# Side-chain chemistry at a nanobody interface with a transporter-associated domain

The site on this Bacteroidota transporter-associated domain-containing protein poses a mixed chemical problem. A leucine and a phenylalanine offer hydrophobic surface, but they lie among charged side chains and accessible backbone groups. A binder has to cover the nonpolar surface while leaving the polar groups with partners, either its own or water.

Target sequence: MEEIIGDIKDEFDDEESGNKKIDDFTYIFEGKTMINDVCKAMALPTDTFETTRGDSDSLAGLVLEIAGKFPLVNEEVIAGDFTFVPLEINKNRLDKIRVVIREKETAA

Starting nanobody (VHH): QVQLVESGGGLVQAGGSLRLSCAASGSTSGIFIMGWYRQAPGKQRELVAAITIGGKLNYGDFVKGRFTISRGNAKNTVYLQMNSLSVEDTAVYYCAAVQRGGGGLYQQYWGQGTQVTVSS

This is the structural model for those sequences.
Amino acid sequence: MEEIIGDIKDEFDDEESGNKKIDDFTYIFEGKTMINDVCKAMALPTDTFETTRGDSDSLAGLVLEIAGKFPLVNEEVIAGDFTFVPLEINKNRLDKIRVVIREKETAA
Amino acid sequence: QVQLVESGGGLVQAGGSLRLSCAASGSTSGIFIMGWYRQAPGKQRELVAAITIGGKLNYGDFVKGRFTISRGNAKNTVYLQMNSLSVEDTAVYYCAAVQRGGGGLYQQYWGQGTQVTVSS
């Protein structure tokens, strides 16, 4: 697997919106991003989060459903192979969330 | 447009019990998490307890079975039963609610807080 570091402008990266692919296992999304769009961006089946999303439509809603509370900045929220980390909380909203596909630390 | 009103705070002796109540009013449709946080002087606000509309519970580690969160029948009211209180529980206790907002955004609301003081 090729290591891609510092690639700010691929077909997903949009610095103005704050959505960004960090590497094959790590993405940053705005919290309002729809779950289906998260799945599309990460090349995941659209039903990837069906068992955990409840009635949620957005990434922020998904994270809240998994956590069962409003998480703190940098608090890891784990579901299966995925870790969600709130990076920015503005006006009591989850504005930016890191999504990590859990793998071995050296598997890149 | 969600208002949260806490009640039931006050002064209590160590080892005693206290019951907090919180009622949500205003545009309450879409509230799906309610809970309690606390903040002591010089400390960061921390989770005490949260309950989802589906009944999932979260407690802060310091609770250690002493506190119980519950919902009222209308699901826009939550209670916090606090037993075996100690001086370390002295804090302002804030009600919180999470509501689905427009555009895929979710919003947390805070009450004004109610003081709990535990005397030795």
């Amino acid at each position: 697997m090729e290591e891609i570091i510092g690639d700010i402008k691929d077909e997903f990266d949009d610095e103005e919106s704050g959505n960004k692919k960090i590497d094959d296992f790590t993405y940053i999304f705005e919290g309002k991003t729809m779950i289906n769009d998260v799945c599309k961006a990460m090349a995941l089946p659209t039903d990837t989060f069906e068992t955990t999303r409840g009635d949620s439509d957005s990434l922020a809603g998904l994270v809240l459903e998994i956590a069962g509370k409003f998480p703190l900045v940098n608090e890891e929220v784990i579901a299966g192979d995925f870790t969600f980390v709130p990076l920015e909380i503005n006006k009591n909203r989850l504005d930016k969330i890191r999504v990590v596909i859990r793998e071995k630390e050296t598997a890149a | 447009q969600v208002q949260l009103v806490e009640s039931g705070g006050g002064l209590v002796q160590a080892g005693g019990s206290l019951r907090l109540s919180c009622a949500a009013s205003g545009s309450t449709s879409g509230i799906f998490i309610m809970g309690w946080y606390r903040q002591a002087p010089g400390k960061q606000r921390e989770l005490v307890a949260a309950i989802t509309i589906g009944g999932k519970l979260n407690y802060g580690d310091f609770v250690k079975g002493r506190f119980t969160i519950s919902r009222g029948n209308a699901k826009n009211t939550v209670y916090l039963q606090m037993n075996s209180l100690s001086v370390e529980d002295t804090a302002v206790y804030y009600c919180a609610a999470v509501q689905r907002g427009g555009g895929g955004l979710y919003q947390q609301y805070w009450g004004q807080g109610t003081q709990v003081t535990v005397s030795s």

All structures and binding outcomes here come from computation rather than experiment. Numbering is sequential along each chain and follows no antibody scheme. Every substitution is in the binder, and each step is built on and compared with the best design so far.

## The CDR loops around target L64 and F70

Step 1 makes I33→L in CDR1, where isoleucine rests against target L64, G68 and K69. The predicted outcome is a loss of binding. The variant cannot be placed reliably on the target, so its contacts are unknown. Because the two side chains are isomers, the β-branched shape of isoleucine may be what matters. I33 stays.

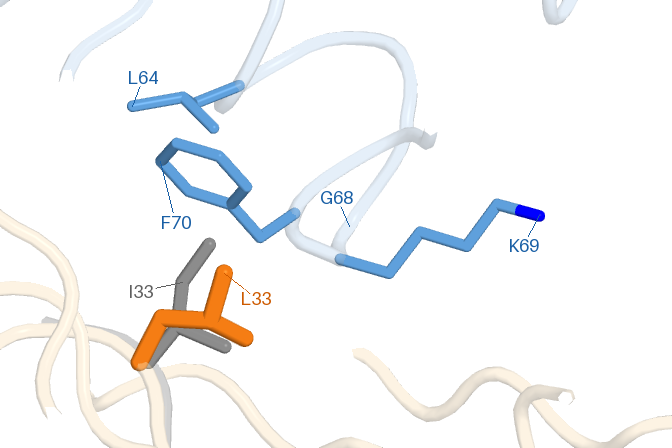
I33→L beside target L64, G68, K69 and F70, with the old side chain in gray, the new one in orange and target residues in blue. These views use one predicted model apiece and draw its polar contacts as dashes; the text follows the consensus of the predictions, so the two can differ.

Step 2 makes Q108→L in CDR3. The glutamine lies against target F70, and its backbone hydrogen-bonds to that of target N92. Should leucine be adopted, the target is expected to be held about equally tightly. Leucine contacts both target residues but lacks the hydrogen bond, which suggests an even trade. The starting design is retained.

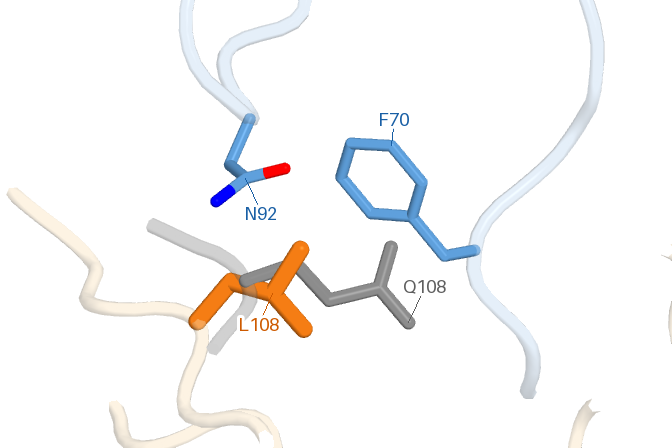
Q108→L beside target F70 and N92.

Step 3 combines T52→M and K56→R in CDR2 with L105→E and Q108→L in CDR3. Beforehand, T52 touches target G68, K56 hydrogen-bonds to the backbone of target I66, L105 leans on target R93, and Q108 meets target F70 and N92. The modelled effect on the binder's hold is a tightening, and all four substitutions are carried forward.

M52 now reaches target E65 as well as G68, and R56 bonds to the backbones of target E65 and I66. E105 forms a salt bridge with target R93, while L108 contacts target F70 and N92. Longer reach and charge pairing are plausible contributors, but this step cannot separate them.

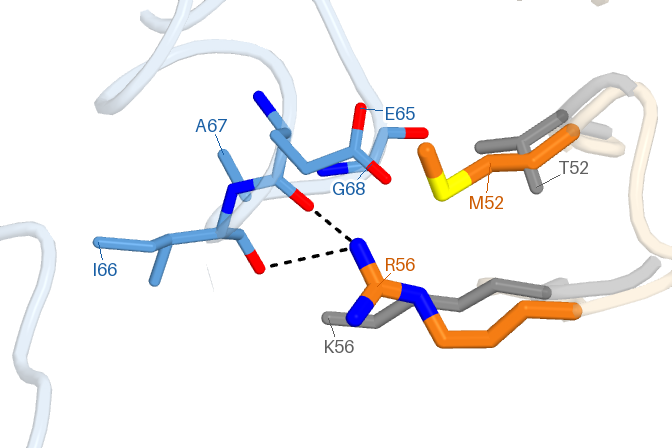
K56→R and T52→M beside target E65, I66, A67 and G68.

Step 4 makes V98→W in CDR3, where valine only grazes target L64. This sharply lowers the binder's predicted affinity. Tryptophan presses against target L64 and F70, while binder I33 loses its contact with target K69. The bulky indole probably disturbs the fit of its neighbours, and valine is kept.

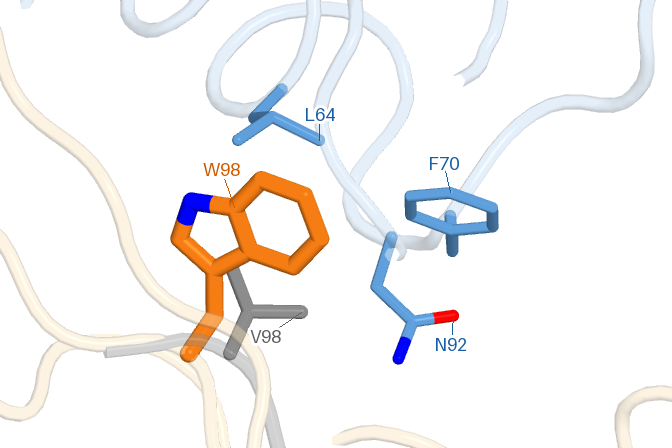
V98→W beside target L64, F70 and N92.

## CDR2 and CDR3 along the target helix and its flanking loops

Step 5 combines N58→R in CDR2 with R100→W, G103→D and L108→H in CDR3. N58 hydrogen-bonds to the backbone of target A67, and R100 lies against target D55 in a salt bridge. G103 skims target M34, and L108 contacts target F70 and N92. In the prediction, this set seems to hurt badly, and it is dropped. No dependable complex emerges, so the damage cannot be assigned, although removing the salt bridge is one candidate.

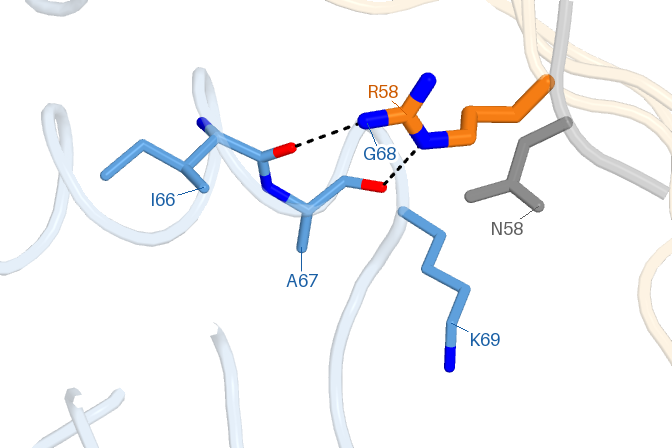
N58→R beside target I66, A67, G68 and K69.

Step 6 makes A50→Q, N58→Q, R100→H and L108→I. A50, in CDR2, has marginal contact with target G68 and K69, and the other three have the partners just described. Against the best design so far, the variant is predicted to bind far more weakly and is set aside. Its position on the target is uncertain. Steps 5 and 6 both replace binder N58 and R100, which is suggestive but isolates neither.

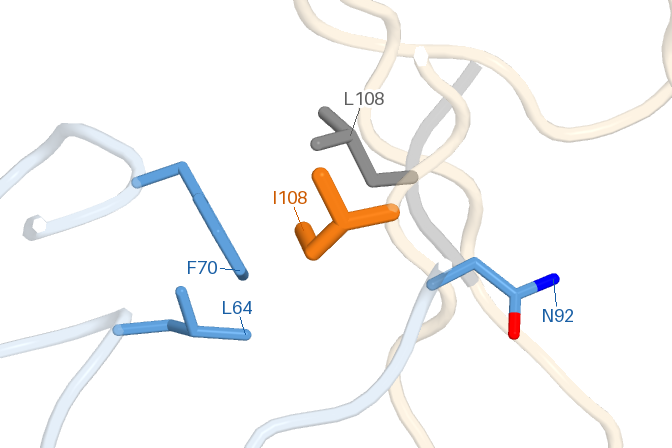
L108→I beside target L64, F70 and N92.

Step 7 makes Y106→R in CDR3, where tyrosine covers A60 and L64 of the target helix. The computed outcome is a large loss of binding, with no trustworthy bound arrangement. A flexible, charged side chain is probably a poor replacement for a flat ring on this nonpolar surface. Tyrosine remains.

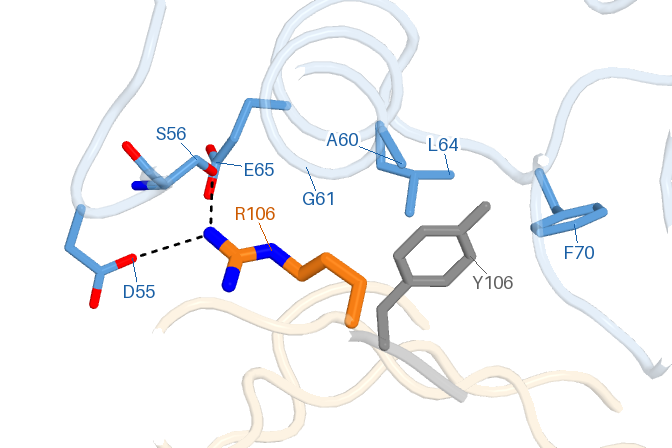
Y106→R with nearby target residues, including D55, A60, G61, L64 and E65.

Step 8 makes R100→I, E105→S, Y106→Q and Q107→F, all in CDR3. R100 and E105 form salt bridges with target D55 and R93, respectively. Y106 covers target A60 and L64, and Q107 lightly touches target N92 and R93. Should these substitutions be adopted, the target is expected to be held more weakly, so none is kept.

I100 just brushes target G61, as S105 does target R93. Q106 contacts target L64, R93 and L94 and bonds to the L94 backbone, F107 rests on target R93, and binder L108 gains a backbone hydrogen bond to target N92. These additions apparently fail to repay the lost salt bridges and tyrosine ring.

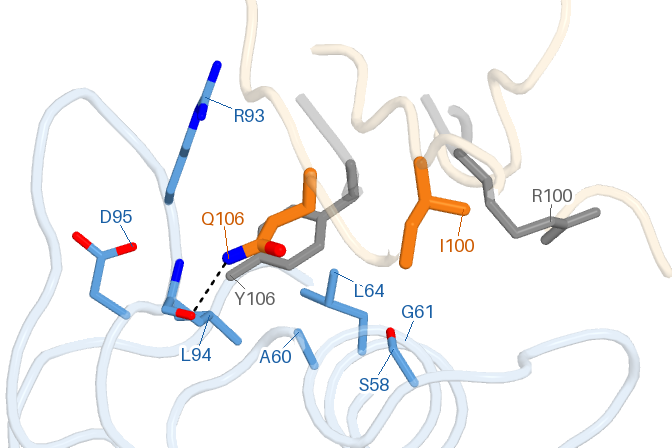
Y106→Q and R100→I with nearby target residues, including G61, L64, R93 and L94.

Step 9 makes N58→D alone, replacing the amide that bonds to the backbone of target A67. The modelled effect is a looser hold. Aspartate makes only glancing contact with target A67 and K69. It matches asparagine in size but cannot donate a hydrogen bond to a backbone carbonyl, which likely explains the loss. N58 is retained.

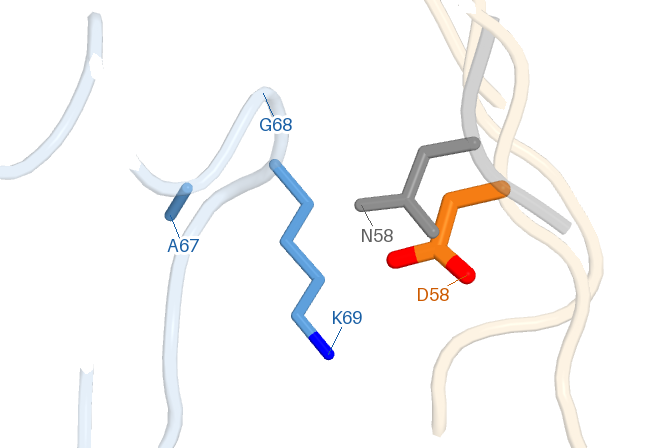
N58→D beside target A67, G68 and K69.

## Binder position 108 beside target F70 and N92

Step 10 makes L108→Q, restoring the starting residue where leucine contacts target F70 and N92. This leaves predicted affinity essentially unchanged. Glutamine keeps the F70 contact and regains the backbone bond to N92, and binder Q107 settles against target R93. Together with step 2, this points to the other three substitutions, as a group, as the source of the gain in step 3. Leucine stays.

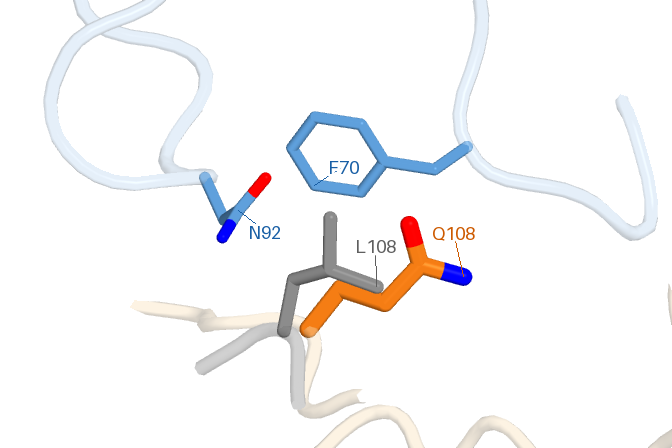
L108→Q beside target F70 and N92.

Step 11 makes L108→P at the same contact. The substitution seems to hurt predicted binding and is not kept. Proline still touches target F70 and N92, so the contacts do not explain the result. Its constrained backbone and missing amide hydrogen may be responsible.

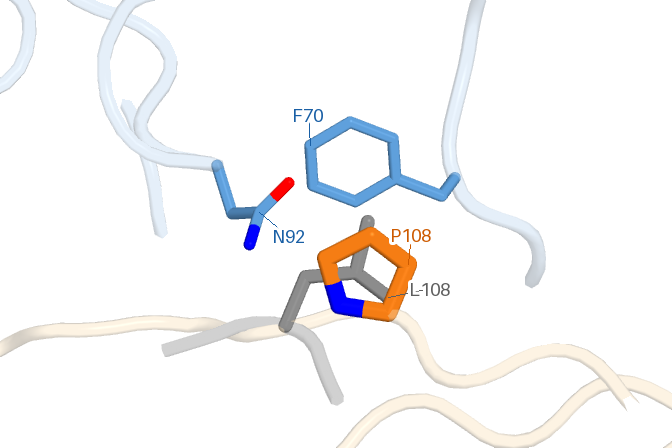
L108→P beside target F70 and N92.

Step 12 makes L108→H, again starting from leucine against target F70 and N92. Compared with the best design so far, the variant is predicted to bind more weakly. Histidine preserves both contacts and adds a backbone hydrogen bond to target N92, leaving no evident cause for the decline. Leucine is carried on.

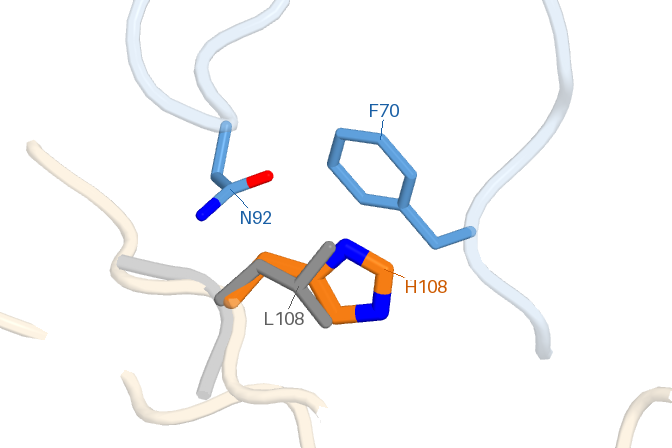
L108→H beside target F70 and N92.

## CDR1 and CDR3 across the site

Step 13 makes F32→L in CDR1, where phenylalanine sits against target L64. The predicted outcome is a large gain in binding, and the substitution is adopted.

Leucine itself scarcely reaches target L64 and E65, but contacts shift elsewhere. Binder V98 now rests on target F70, and binder E105 lies against target K32, though also near the like charge of target D95. Binder I33 and R100 lose their packing against target G68 and D55, respectively. The smaller side chain may let the loops seat more favorably, although these mixed changes do not clearly account for so large a gain.

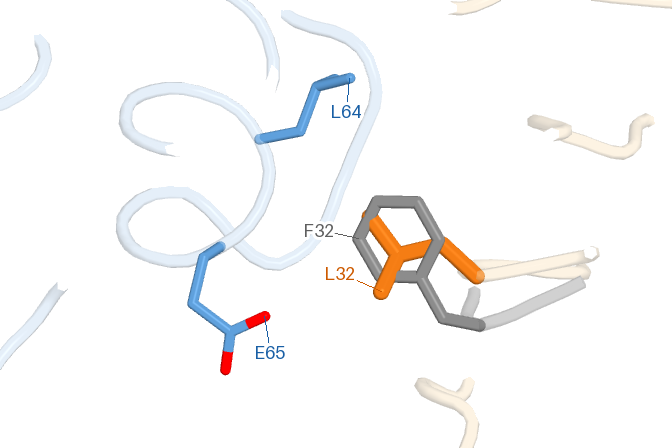
F32→L beside target L64 and E65.

Step 14 makes G103→D in CDR3, where glycine is just within reach of target K32 and M34. Should it be adopted, the computed hold would be about as tight as before. Aspartate only grazes target K32, forming no salt bridge, and binder I33 regains contact with target G68. The position seems too peripheral for the charge to matter much, and glycine stays.

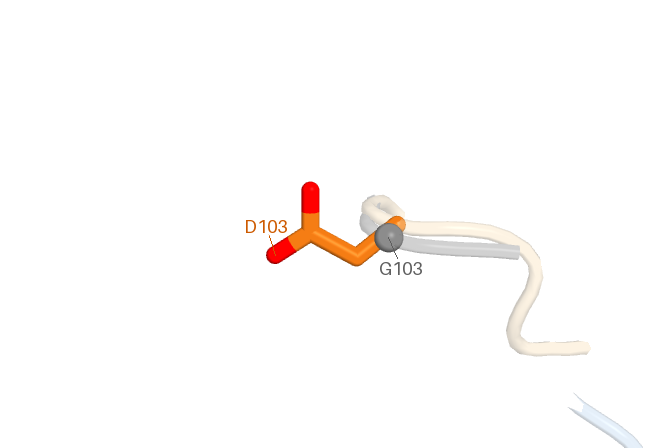
G103→D, with no target residue close enough to be drawn.

Step 15 makes L108→R. At this stage leucine contacts target F70 and N92 and also shares a backbone-to-backbone hydrogen bond with N92. The modelled effect is a tighter hold, and arginine is carried forward.

Arginine preserves those interactions and adds a further hydrogen bond to target N92, which binder framework residue W110 now also engages. Binder L32 settles against target L64 and binder N58 bonds to the backbone of target G68, while binder Y37 loses its bond to the backbone of target F70. Arginine plausibly suits the position because its long stem supplies packing and its tip supplies a side-chain bond not seen with the other residues tried here.

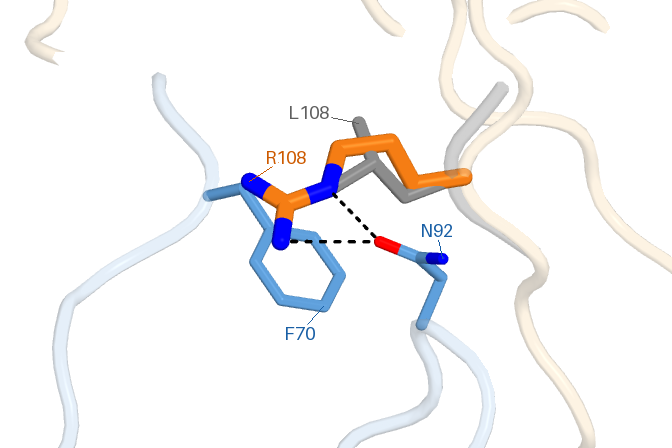
L108→R beside target F70 and N92.

Step 16 makes Y106→L, where tyrosine now spans target A60, G61 and L64. This greatly lowers predicted affinity, and no reliable complex is obtained. Hydrophobicity alone appears insufficient. Considered with the arginine and glutamine variants, the result suggests that the helix surface favors a broad ring. Y106 is kept.

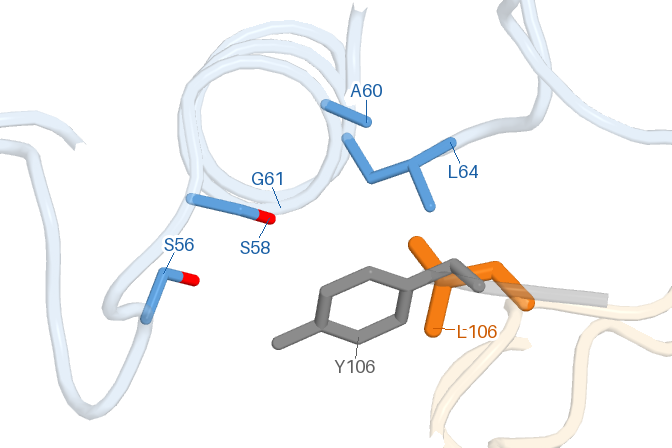
Y106→L beside target S56, S58, A60, G61 and L64.

## The interface as a whole

The best design overall comes from step 15. It carries F32→L, T52→M, K56→R, L105→E and Q108→R, its interface is modelled with confidence, and it is predicted to bind far better than the starting nanobody.

Final sequence: QVQLVESGGGLVQAGGSLRLSCAASGSTSGILIMGWYRQAPGKQRELVAAIMIGGRLNYGDFVKGRFTISRGNAKNTVYLQMNSLSVEDTAVYYCAAVQRGGGGEYQRYWGQGTQVTVSS

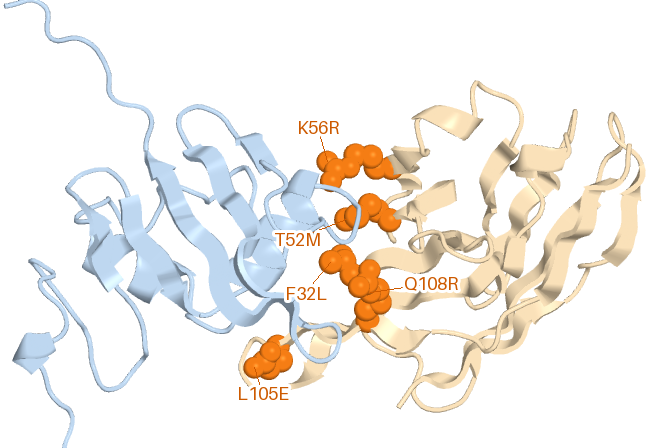
The final complex, with the target in pale blue, the binder in pale orange and side chains that differ from the start as orange spheres.

The predictions favor closely fitted nonpolar side chains around target L64 and F70: leucine rather than phenylalanine at binder position 32, isoleucine at 33, compact valine at 98 and aromatic tyrosine at 106. Around this core they favor hydrogen-bond donors, with asparagine at binder position 58 addressing the target backbone and arginine at 108 engaging target N92.

Binder M52, R56 and E105 are supported as a group, the first two lying along target residues 65 to 68 and the third ending up against target K32. Binder R100, which in the final model forms a salt bridge with target D57 and bonds to the D55 backbone, appears worth keeping, although it is only ever replaced alongside other residues.

In the binder, the predictions disfavor leucine at 33, aspartate at 58, tryptophan's bulk at 98, removal of the ring at 106, and proline or histidine at 108. Extra contacts alone are a poor guide at this site, where the favored side chains seem to be those that fit without unsettling their neighbours.